Minibinder design against a putative bacterial nucleotidyltransferase

The target is a putative nucleotidyltransferase from bacteria.

Target sequence: MNNTGLNNKYIEDINKIFAQYDQVEKVVLYGSRATGTYNERSDVDLVVFGENINRHIIIQIKNELEELNVPYLIDLIDYKTIDNENLVVHINRVGVEFYKKVTSDW

Starting binder sequence: MLAEARRLVERGEYDRAAVILHRALSSGRATYEEMREAARILIDLKKRGKLSPEGFGILRAALRLYLEKRRNFSPEERARIAQ

This is the structural model for those sequences.
């Protein structure tokens, strides 16, 4: 994530929120910060993966992200709800792993 | 509306600036560039921490509206405008 323009402390704060939700399996960064076409004020485009994610969980995560003291707007979408094929192609082409759930396979 | 919002911020009238910015985003006539500038000012207002509870509520509504409307533009379109 070195070429995204995001401070590691802010990334840690964001990921602490994701880590609170067992339903969140992975988060991928896309858009200008993934392609290197960002400026310092560019939004943070995130897509979340997880079969057990529902609308209530997404709203909860968004509310917590809004409360962070970070200098960015974070736009979070659920991969399963994307109906724009061009957006899916974009994410698959340029997406960079932002968060991966730590799992214990027992 | 952006010029008036900027003047209000300079004068310390943060609640009124939030109202004007929310109205600009609600108009349906803002370009993506104008929406981004409105959002940038709102982020600055949030960081300053000087909004009343009512003004903060308006700010949150405005930022959520911005996030909804920015999705009308592709990531490529948004990146091109940022260049």
């Amino acid at each position: 994530m070195n070429n995204t323009g995001l401070n590691n402390k802010y990334i840690e704060d964001i990921n602490k929120i994701f880590a609170q939700y067992d339903q969140v399996e992975k988060v991928v960064l896309y858009g200008s910060r993934a392609t290197g076409t960002y400026n310092e004020r560019s939004d943070v485009d995130l897509v979340v993966f997880g079969e057990n994610i529902n609308r209530h969980i997404i709203i909860q995560i968004k509310n917590e992200l809004e409360e962070l003291n970070v200098p960015y707007l974070i736009d979070l979408i659920d991969y399963k709800t994307i109906d724009n094929e061009n957006l899916v192609v974009h994410i698959n082409r340029v997406g960079v792993e932002f968060y991966k759930k730590v799992t214990s396979d027992w | 509306m952006l010029a008036e919002a900027r003047r209000l911020v300079e004068r310390g009238e943060y609640d009124r600036a939030a109202v004007i910015l929310h109205r600009a985003l609600s108009s349906g006539r803002a370009t993506y560039e104008e929406m981004r500038e409105a959002a940038r000012i709102l982020i600055d207002l949030k960081k300053r921490g000087k909004l009343s509870p009512e003004g903060f509520g308006i700010l949150r509504a405005a930022l959520r509206l911005y996030l909804e409307k920015r999705r009308n533009f592709s990531p490529e379109e948004r990146a091109r405008i940022a260049q």

All structures and outcomes described here are computed predictions, and none comes from an experiment.

The first design makes the replacement Y66R in the template, meaning the best design so far, here the starting sequence. Binder Tyr66, on helix 4, hydrogen bonds to target Asp43 and rests against Asp43 and Leu73. The variant is predicted to associate far less readily than the template. No reliable bound arrangement emerges, which suggests that a charge complementary to the aspartate cannot substitute for the ring and its hydroxyl.

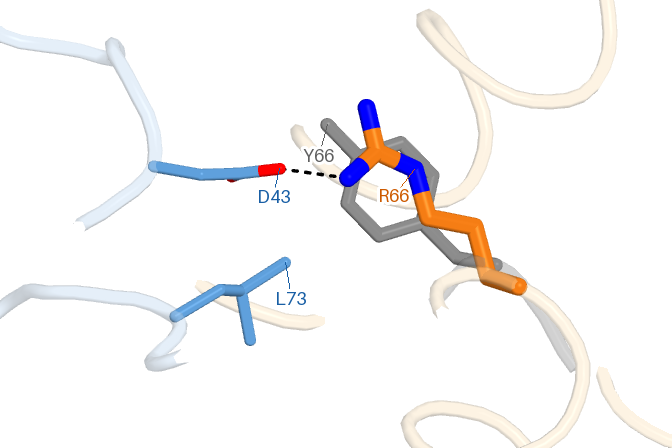
Y66R, with the old side chain in gray, the new one in orange, and target Asp43 and Leu73 in blue. Throughout, dashed lines are the polar contacts of just the one model drawn; only those that persist from model to model count as bonds in the text.

I43Y/K47R changes helix 3, where Ile43 lies against target Leu73 and Lys47 has no lasting partner. This design is expected to bind more tightly, and it becomes the template. Tyr43 hydrogen bonds to the target backbone at Val70 and Tyr72 and covers Pro71, Tyr72 and Leu73. Arg47 hydrogen bonds to target Asn69 and leans on Pro71. Fuller coverage of this loop probably helps, though either replacement could be responsible.

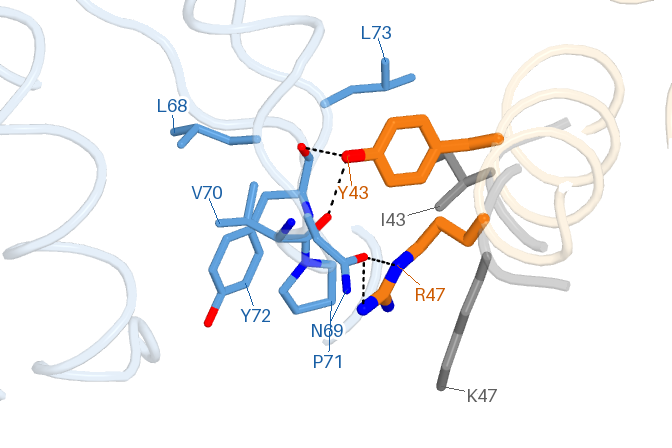
I43Y/K47R beside the target loop from Leu68 to Leu73.

Y43I restores isoleucine in place of the tyrosine that bonds to that loop's backbone. Grafting it onto the template leaves the predicted grip about the same, so Tyr43 stays. Ile43 touches target Pro71 and Leu73, while binder Lys46 and Arg47 gain hydrogen bonds to the backbone of target Leu68 and Asn69, respectively. K47R thus appears sufficient for the preceding gain.

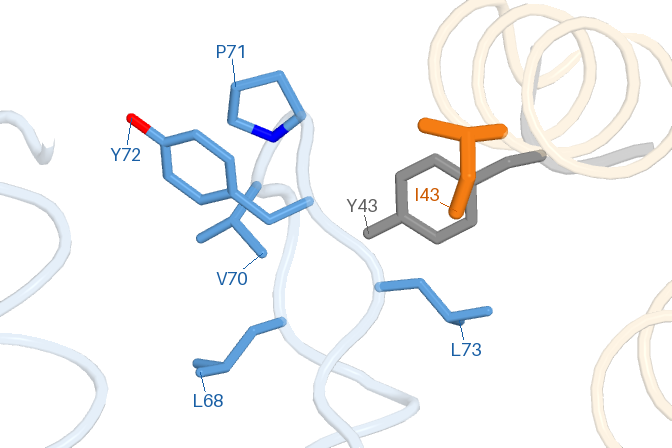
Y43I with target Leu68 and Val70 through Leu73.

K69R replaces a helix 4 lysine that makes no persistent contact with the target. The variant is predicted to associate about as readily as the template and is not kept. Arg69 also finds no partner, a likely reason for the indifference, although binder Ala79 now settles against target Ser32.

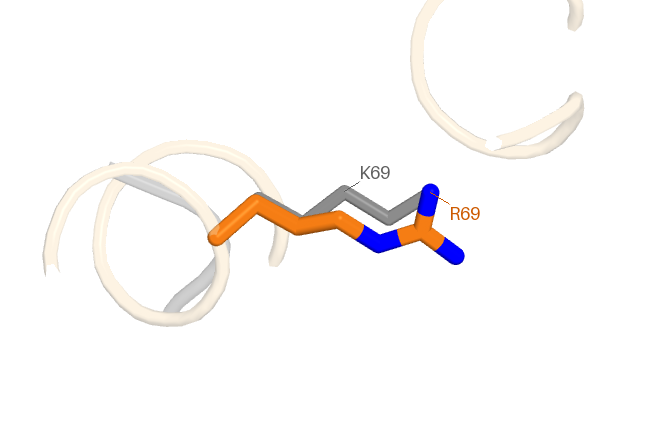
K69R, with no target residue near enough to draw.

A82N, on helix 5, replaces an alanine that only grazes target Asn39. The model says this design should bind more tightly, and it becomes the template. Asn82 hydrogen bonds to target Asn39, Ser42 and the backbone of Thr37, and fits against Tyr38 and Asn39. An amide both donates and accepts hydrogen bonds, which seems to suit this polar loop and to outweigh a lost contact between binder Leu63 and target Leu73.

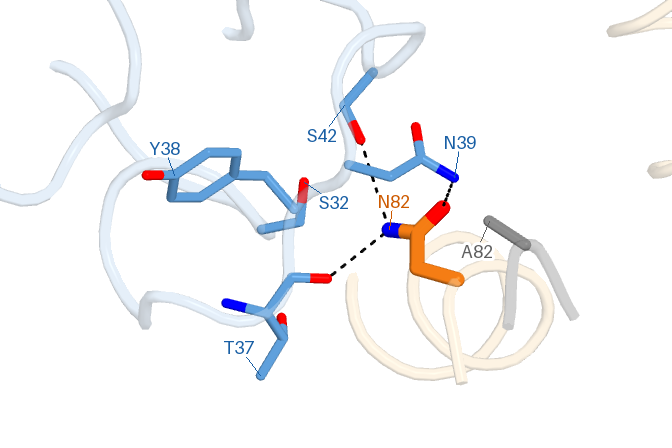
A82N among target Ser32, Thr37, Tyr38, Asn39 and Ser42.

R70K shortens a helix 4 side chain that forms salt bridges with target Asp43, Asp45 and Asp75. Grafting it onto the template greatly loosens the predicted grip. Lys70 keeps the bridges but lies against target Asp75 instead of Asp43, and binder Asn82 loses target Thr37 and Tyr38. Charge alone seems insufficient, perhaps because arginine's broad guanidinium group spans the acidic cluster better.

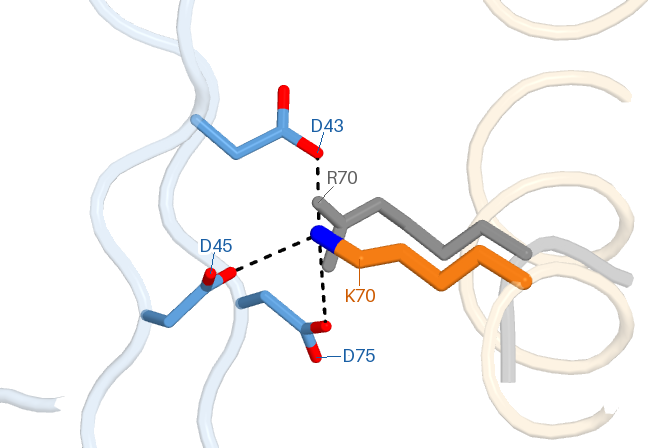
R70K facing target Asp43, Asp45 and Asp75.

R71H alters the neighboring arginine, which pairs with target Asp75 and touches Ile77 but sits near the target's positive Lys62. The variant is predicted to associate more readily and becomes the template. His71 hydrogen bonds to target Asp75 and nestles against Asp75 and Ile77, and binder Leu63 regains target Leu73. A mostly neutral ring plausibly keeps the useful contacts while easing repulsion from the lysine.

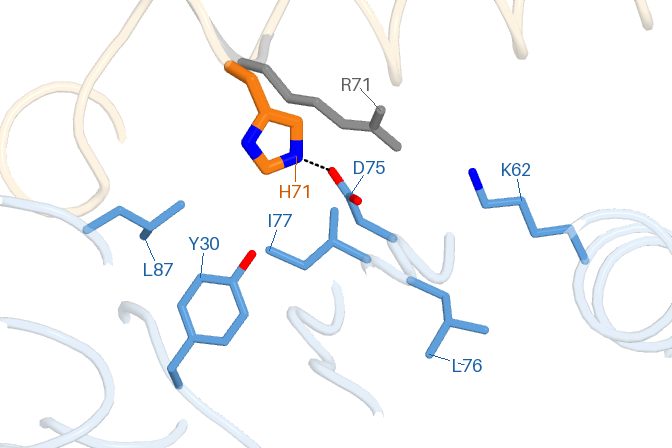
R71H with nearby target residues, including Lys62, Asp75 and Ile77.

Y43I/R78Y replaces both the tyrosine on the target's Pro71 loop and Arg78, a helix 5 residue that pairs with target Asp45. This design is expected to bind far less tightly than the template. Ile43 still touches target Pro71 and Leu73, but Tyr78 has no stable partner, and binder Pro75 leaves target Tyr30 and Leu87. Since Y43I is neutral on an earlier template, the lost salt bridge is the likelier cause, though R78Y is not tested alone.

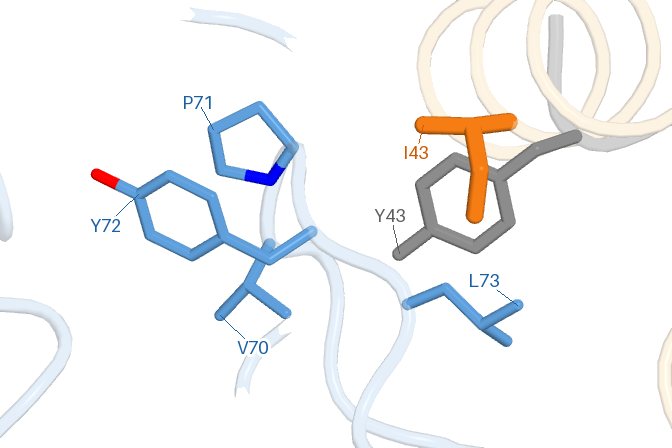
The Y43I replacement with target Val70, Pro71, Tyr72 and Leu73.

R36H/Y43S changes the same tyrosine together with Arg36, on helix 3, which hydrogen bonds to the backbone of target Arg41. Grafting the pair onto the template leaves the modelled grip about the same, and neither is kept. His36 preserves the backbone bond and rests on target Arg41, while Ser43 only brushes target Leu73. The tyrosine's contacts look dispensable here, although the histidine may compensate.

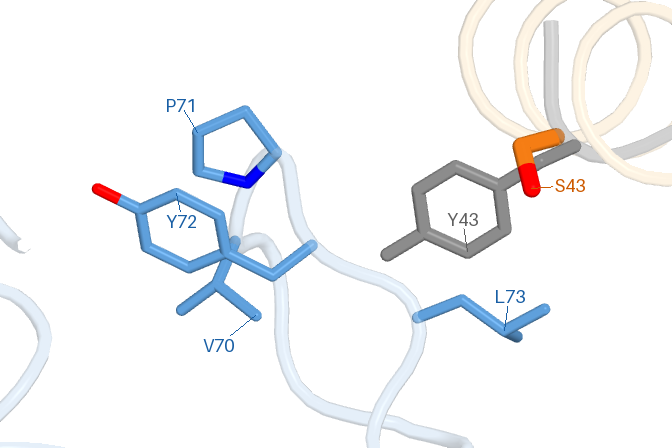
The Y43S replacement beside target Val70 through Leu73.

R70K returns, now alongside His71, again replacing the arginine that bridges target Asp43, Asp45 and Asp75. The variant is predicted to associate far less readily than the template. Lysine retains those bridges, but binder Arg78 loses target Asp45, and binder Asn82 loses target Thr37 and Tyr38. Arg70 may therefore help to position helix 5 as well.

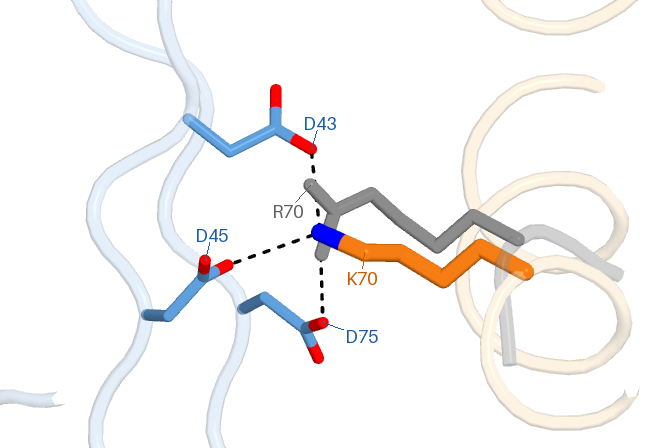
R70K in the His71 template, with target Asp43, Asp45 and Asp75.

N82D puts an acid in place of the amide that bonds to target Thr37, Asn39 and Ser42. This design is expected to bind less tightly than the template. Asp82 makes only a hydrogen bond from its own backbone to target Asn39, while binder Gln83 picks up the backbone of target Thr37. The loop apparently needs a side-chain hydrogen bond donor, which a carboxylate lacks.

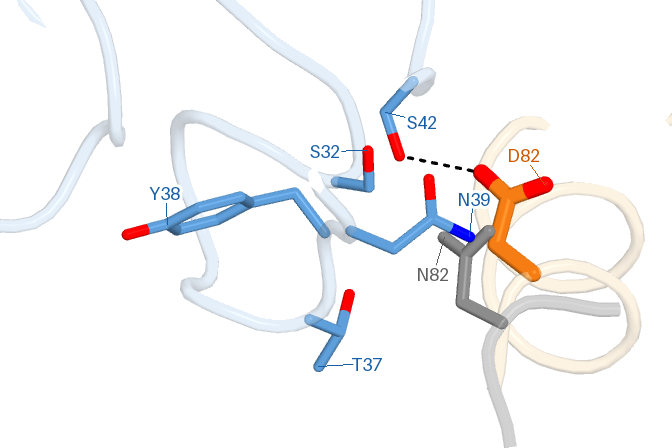
N82D with target Ser32, Thr37, Tyr38, Asn39 and Ser42.

R64L replaces a helix 4 arginine that hydrogen bonds to target Asn63 and forms a salt bridge with Glu66. Grafting it onto the template sharply weakens the computed grip. Leu64 makes no lasting contact, and despite new polar contacts from helix 3, binder Tyr43, Tyr66 and Pro75 each lose some packing. Leucine probably lacks both the reach and the charge for this polar target helix.

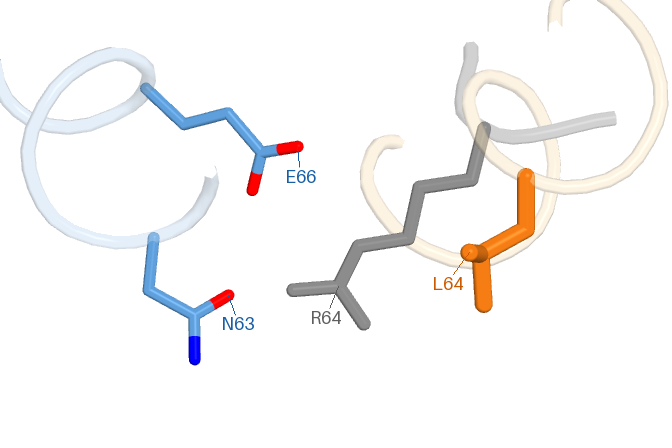
R64L opposite target Asn63 and Glu66.

P75Y enlarges a helix 5 proline that is tucked against target Tyr30, Leu87 and His90. The variant is predicted to associate far less readily than the template. Tyr75 touches only target His90, and binder Glu76 loses its hydrogen bond to target His90 and its salt bridge with Arg93. The larger ring likely does not fit and displaces the helix.

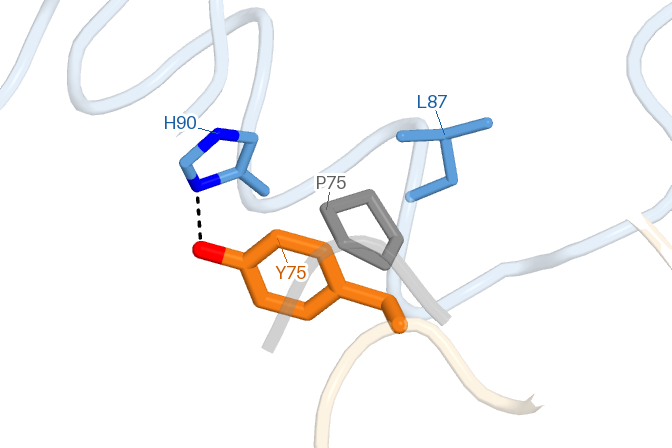
P75Y near target Leu87 and His90, with the old binder laid onto the new pose.

A79R replaces a helix 5 alanine that lightly touches target Ser32 and Thr37. According to the prediction, it should bind less tightly than the template. Arg79 finds no steady partner. Binder Asn72 and Ser74 gain contacts around target Asp83, Asn84 and Asn86, but binder His71 loses target Asp75 and binder Pro75 loses target Tyr30. The binder may be shifting to accommodate the long side chain.

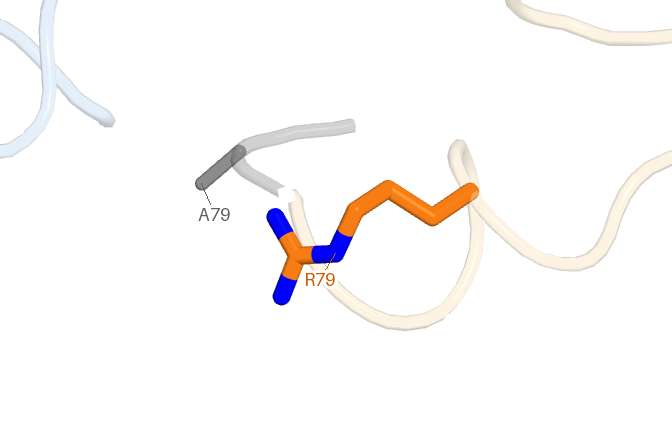
A79R, with the old binder laid onto the new pose and no target residue close enough to show.

R40A trims a helix 3 arginine that lies against target Arg41 despite their like charges. Grafting it onto the template leaves the predicted grip essentially unchanged, so Arg40 stays. Ala40 makes no regular contact with the target, and the lost packing may offset any relief from repulsion.

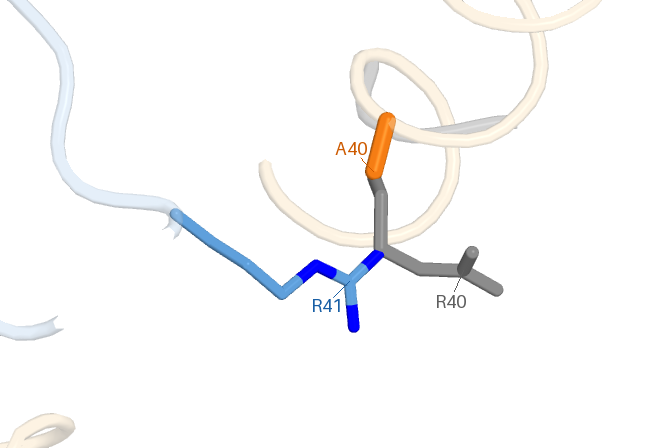
R40A next to target Arg41.

R40E/R60N reverses the charge beside target Arg41 and also replaces Arg60, on helix 4, which only skims target Glu66. The variant is predicted to associate far less readily than the template. It cannot be placed on the target with confidence. The old contacts do not explain this, and the effects of the two replacements cannot be separated.

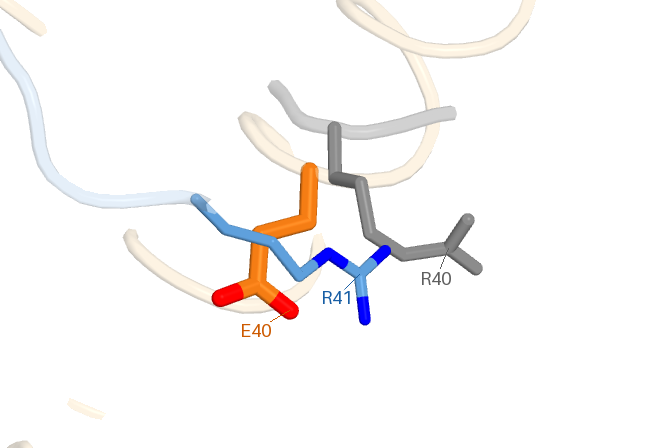
The R40E replacement with target Arg41.

N82L swaps the asparagine bonded to target Thr37, Asn39 and Ser42 for a nonpolar residue of similar size. This design is expected to bind far less tightly than the template. Leu82 does not engage the target, and although some polar contacts form elsewhere, binder Tyr66 no longer rests on target Asp43. As with aspartate, the missing amide is the probable cause.

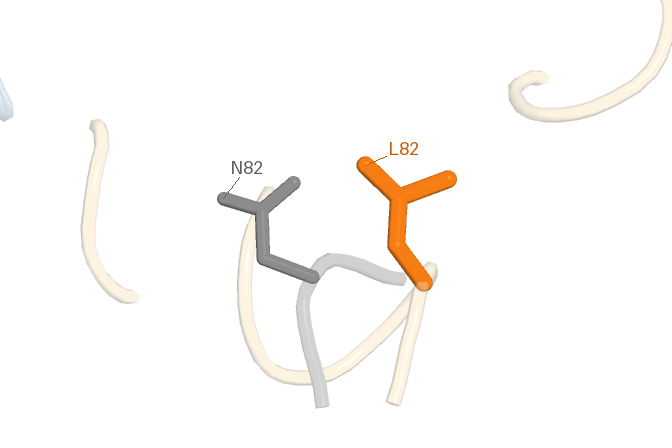
N82L, with the old binder laid onto the new pose and no target residue within drawing range.

R47Q replaces the arginine that hydrogen bonds to target Asn69 and leans on Pro71. Grafting it onto the template leaves the modelled grip about the same, and Arg47 stays. Gln47 only grazes target Asn69 and Val70. Taken with the results at position 43, this suggests that either Tyr43 or Arg47 can hold the loop adequately.

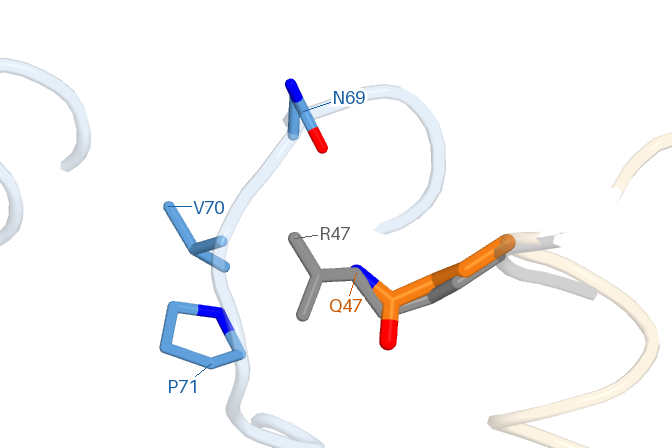
R47Q beside target Asn69, Val70 and Pro71.

R70M puts a long, uncharged side chain where arginine meets target Asp43, Asp45 and Asp75. The variant is predicted to associate far less readily than the template. No dependable pose is found, presumably because methionine leaves the clustered acids without their countercharge.

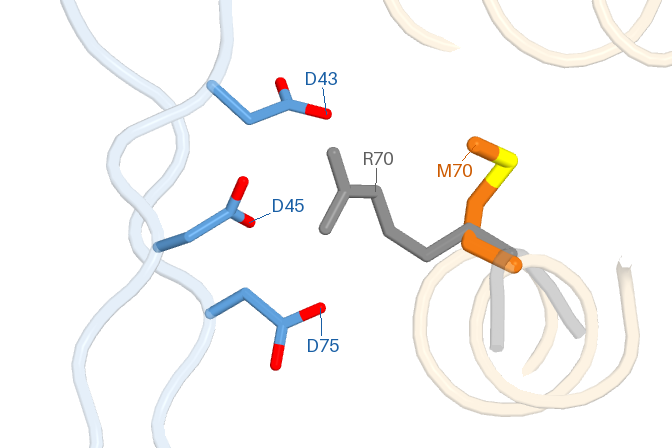
R70M laid onto the earlier design's pose, with target Asp43, Asp45 and Asp75.

The best design overall carries I43Y/K47R/R71H/A82N. It is predicted to bind far better than the starting sequence, and its interface is modelled with confidence.

Final binder sequence: MLAEARRLVERGEYDRAAVILHRALSSGRATYEEMREAARILYDLKRRGKLSPEGFGILRAALRLYLEKRHNFSPEERARINQ

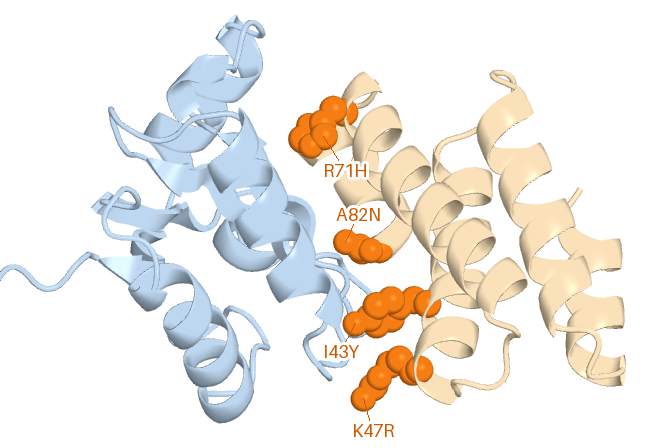
The whole final complex, with the target in pale blue, the binder in pale orange, and side chains that differ from the start as orange spheres.

The predictions favor a binder built around the target's acidic cluster of Asp43, Asp45 and Asp75. On helix 4, that means arginine specifically at 70, tyrosine at 66 against target Asp43 and Leu73, and histidine over arginine at 71, near target Lys62. Binder Arg64 extends the interface to target Asn63 and Glu66. On helix 5, they favor a compact proline at 75, a small residue at 79, an asparagine amide at 82 for the target's Thr37 to Ser42 loop, and probably arginine at 78 for target Asp45.

Helix 3 is more tolerant in the models: Tyr43 or Arg47 can be replaced while the other remains, and position 40 accepts alanine. The changes to avoid, as predicted, are lysine or methionine at 70, arginine at 66, leucine at 64, bulky residues at 75 or 79, an acidic or nonpolar residue at 82, and the pairs Y43I/R78Y and R40E/R60N.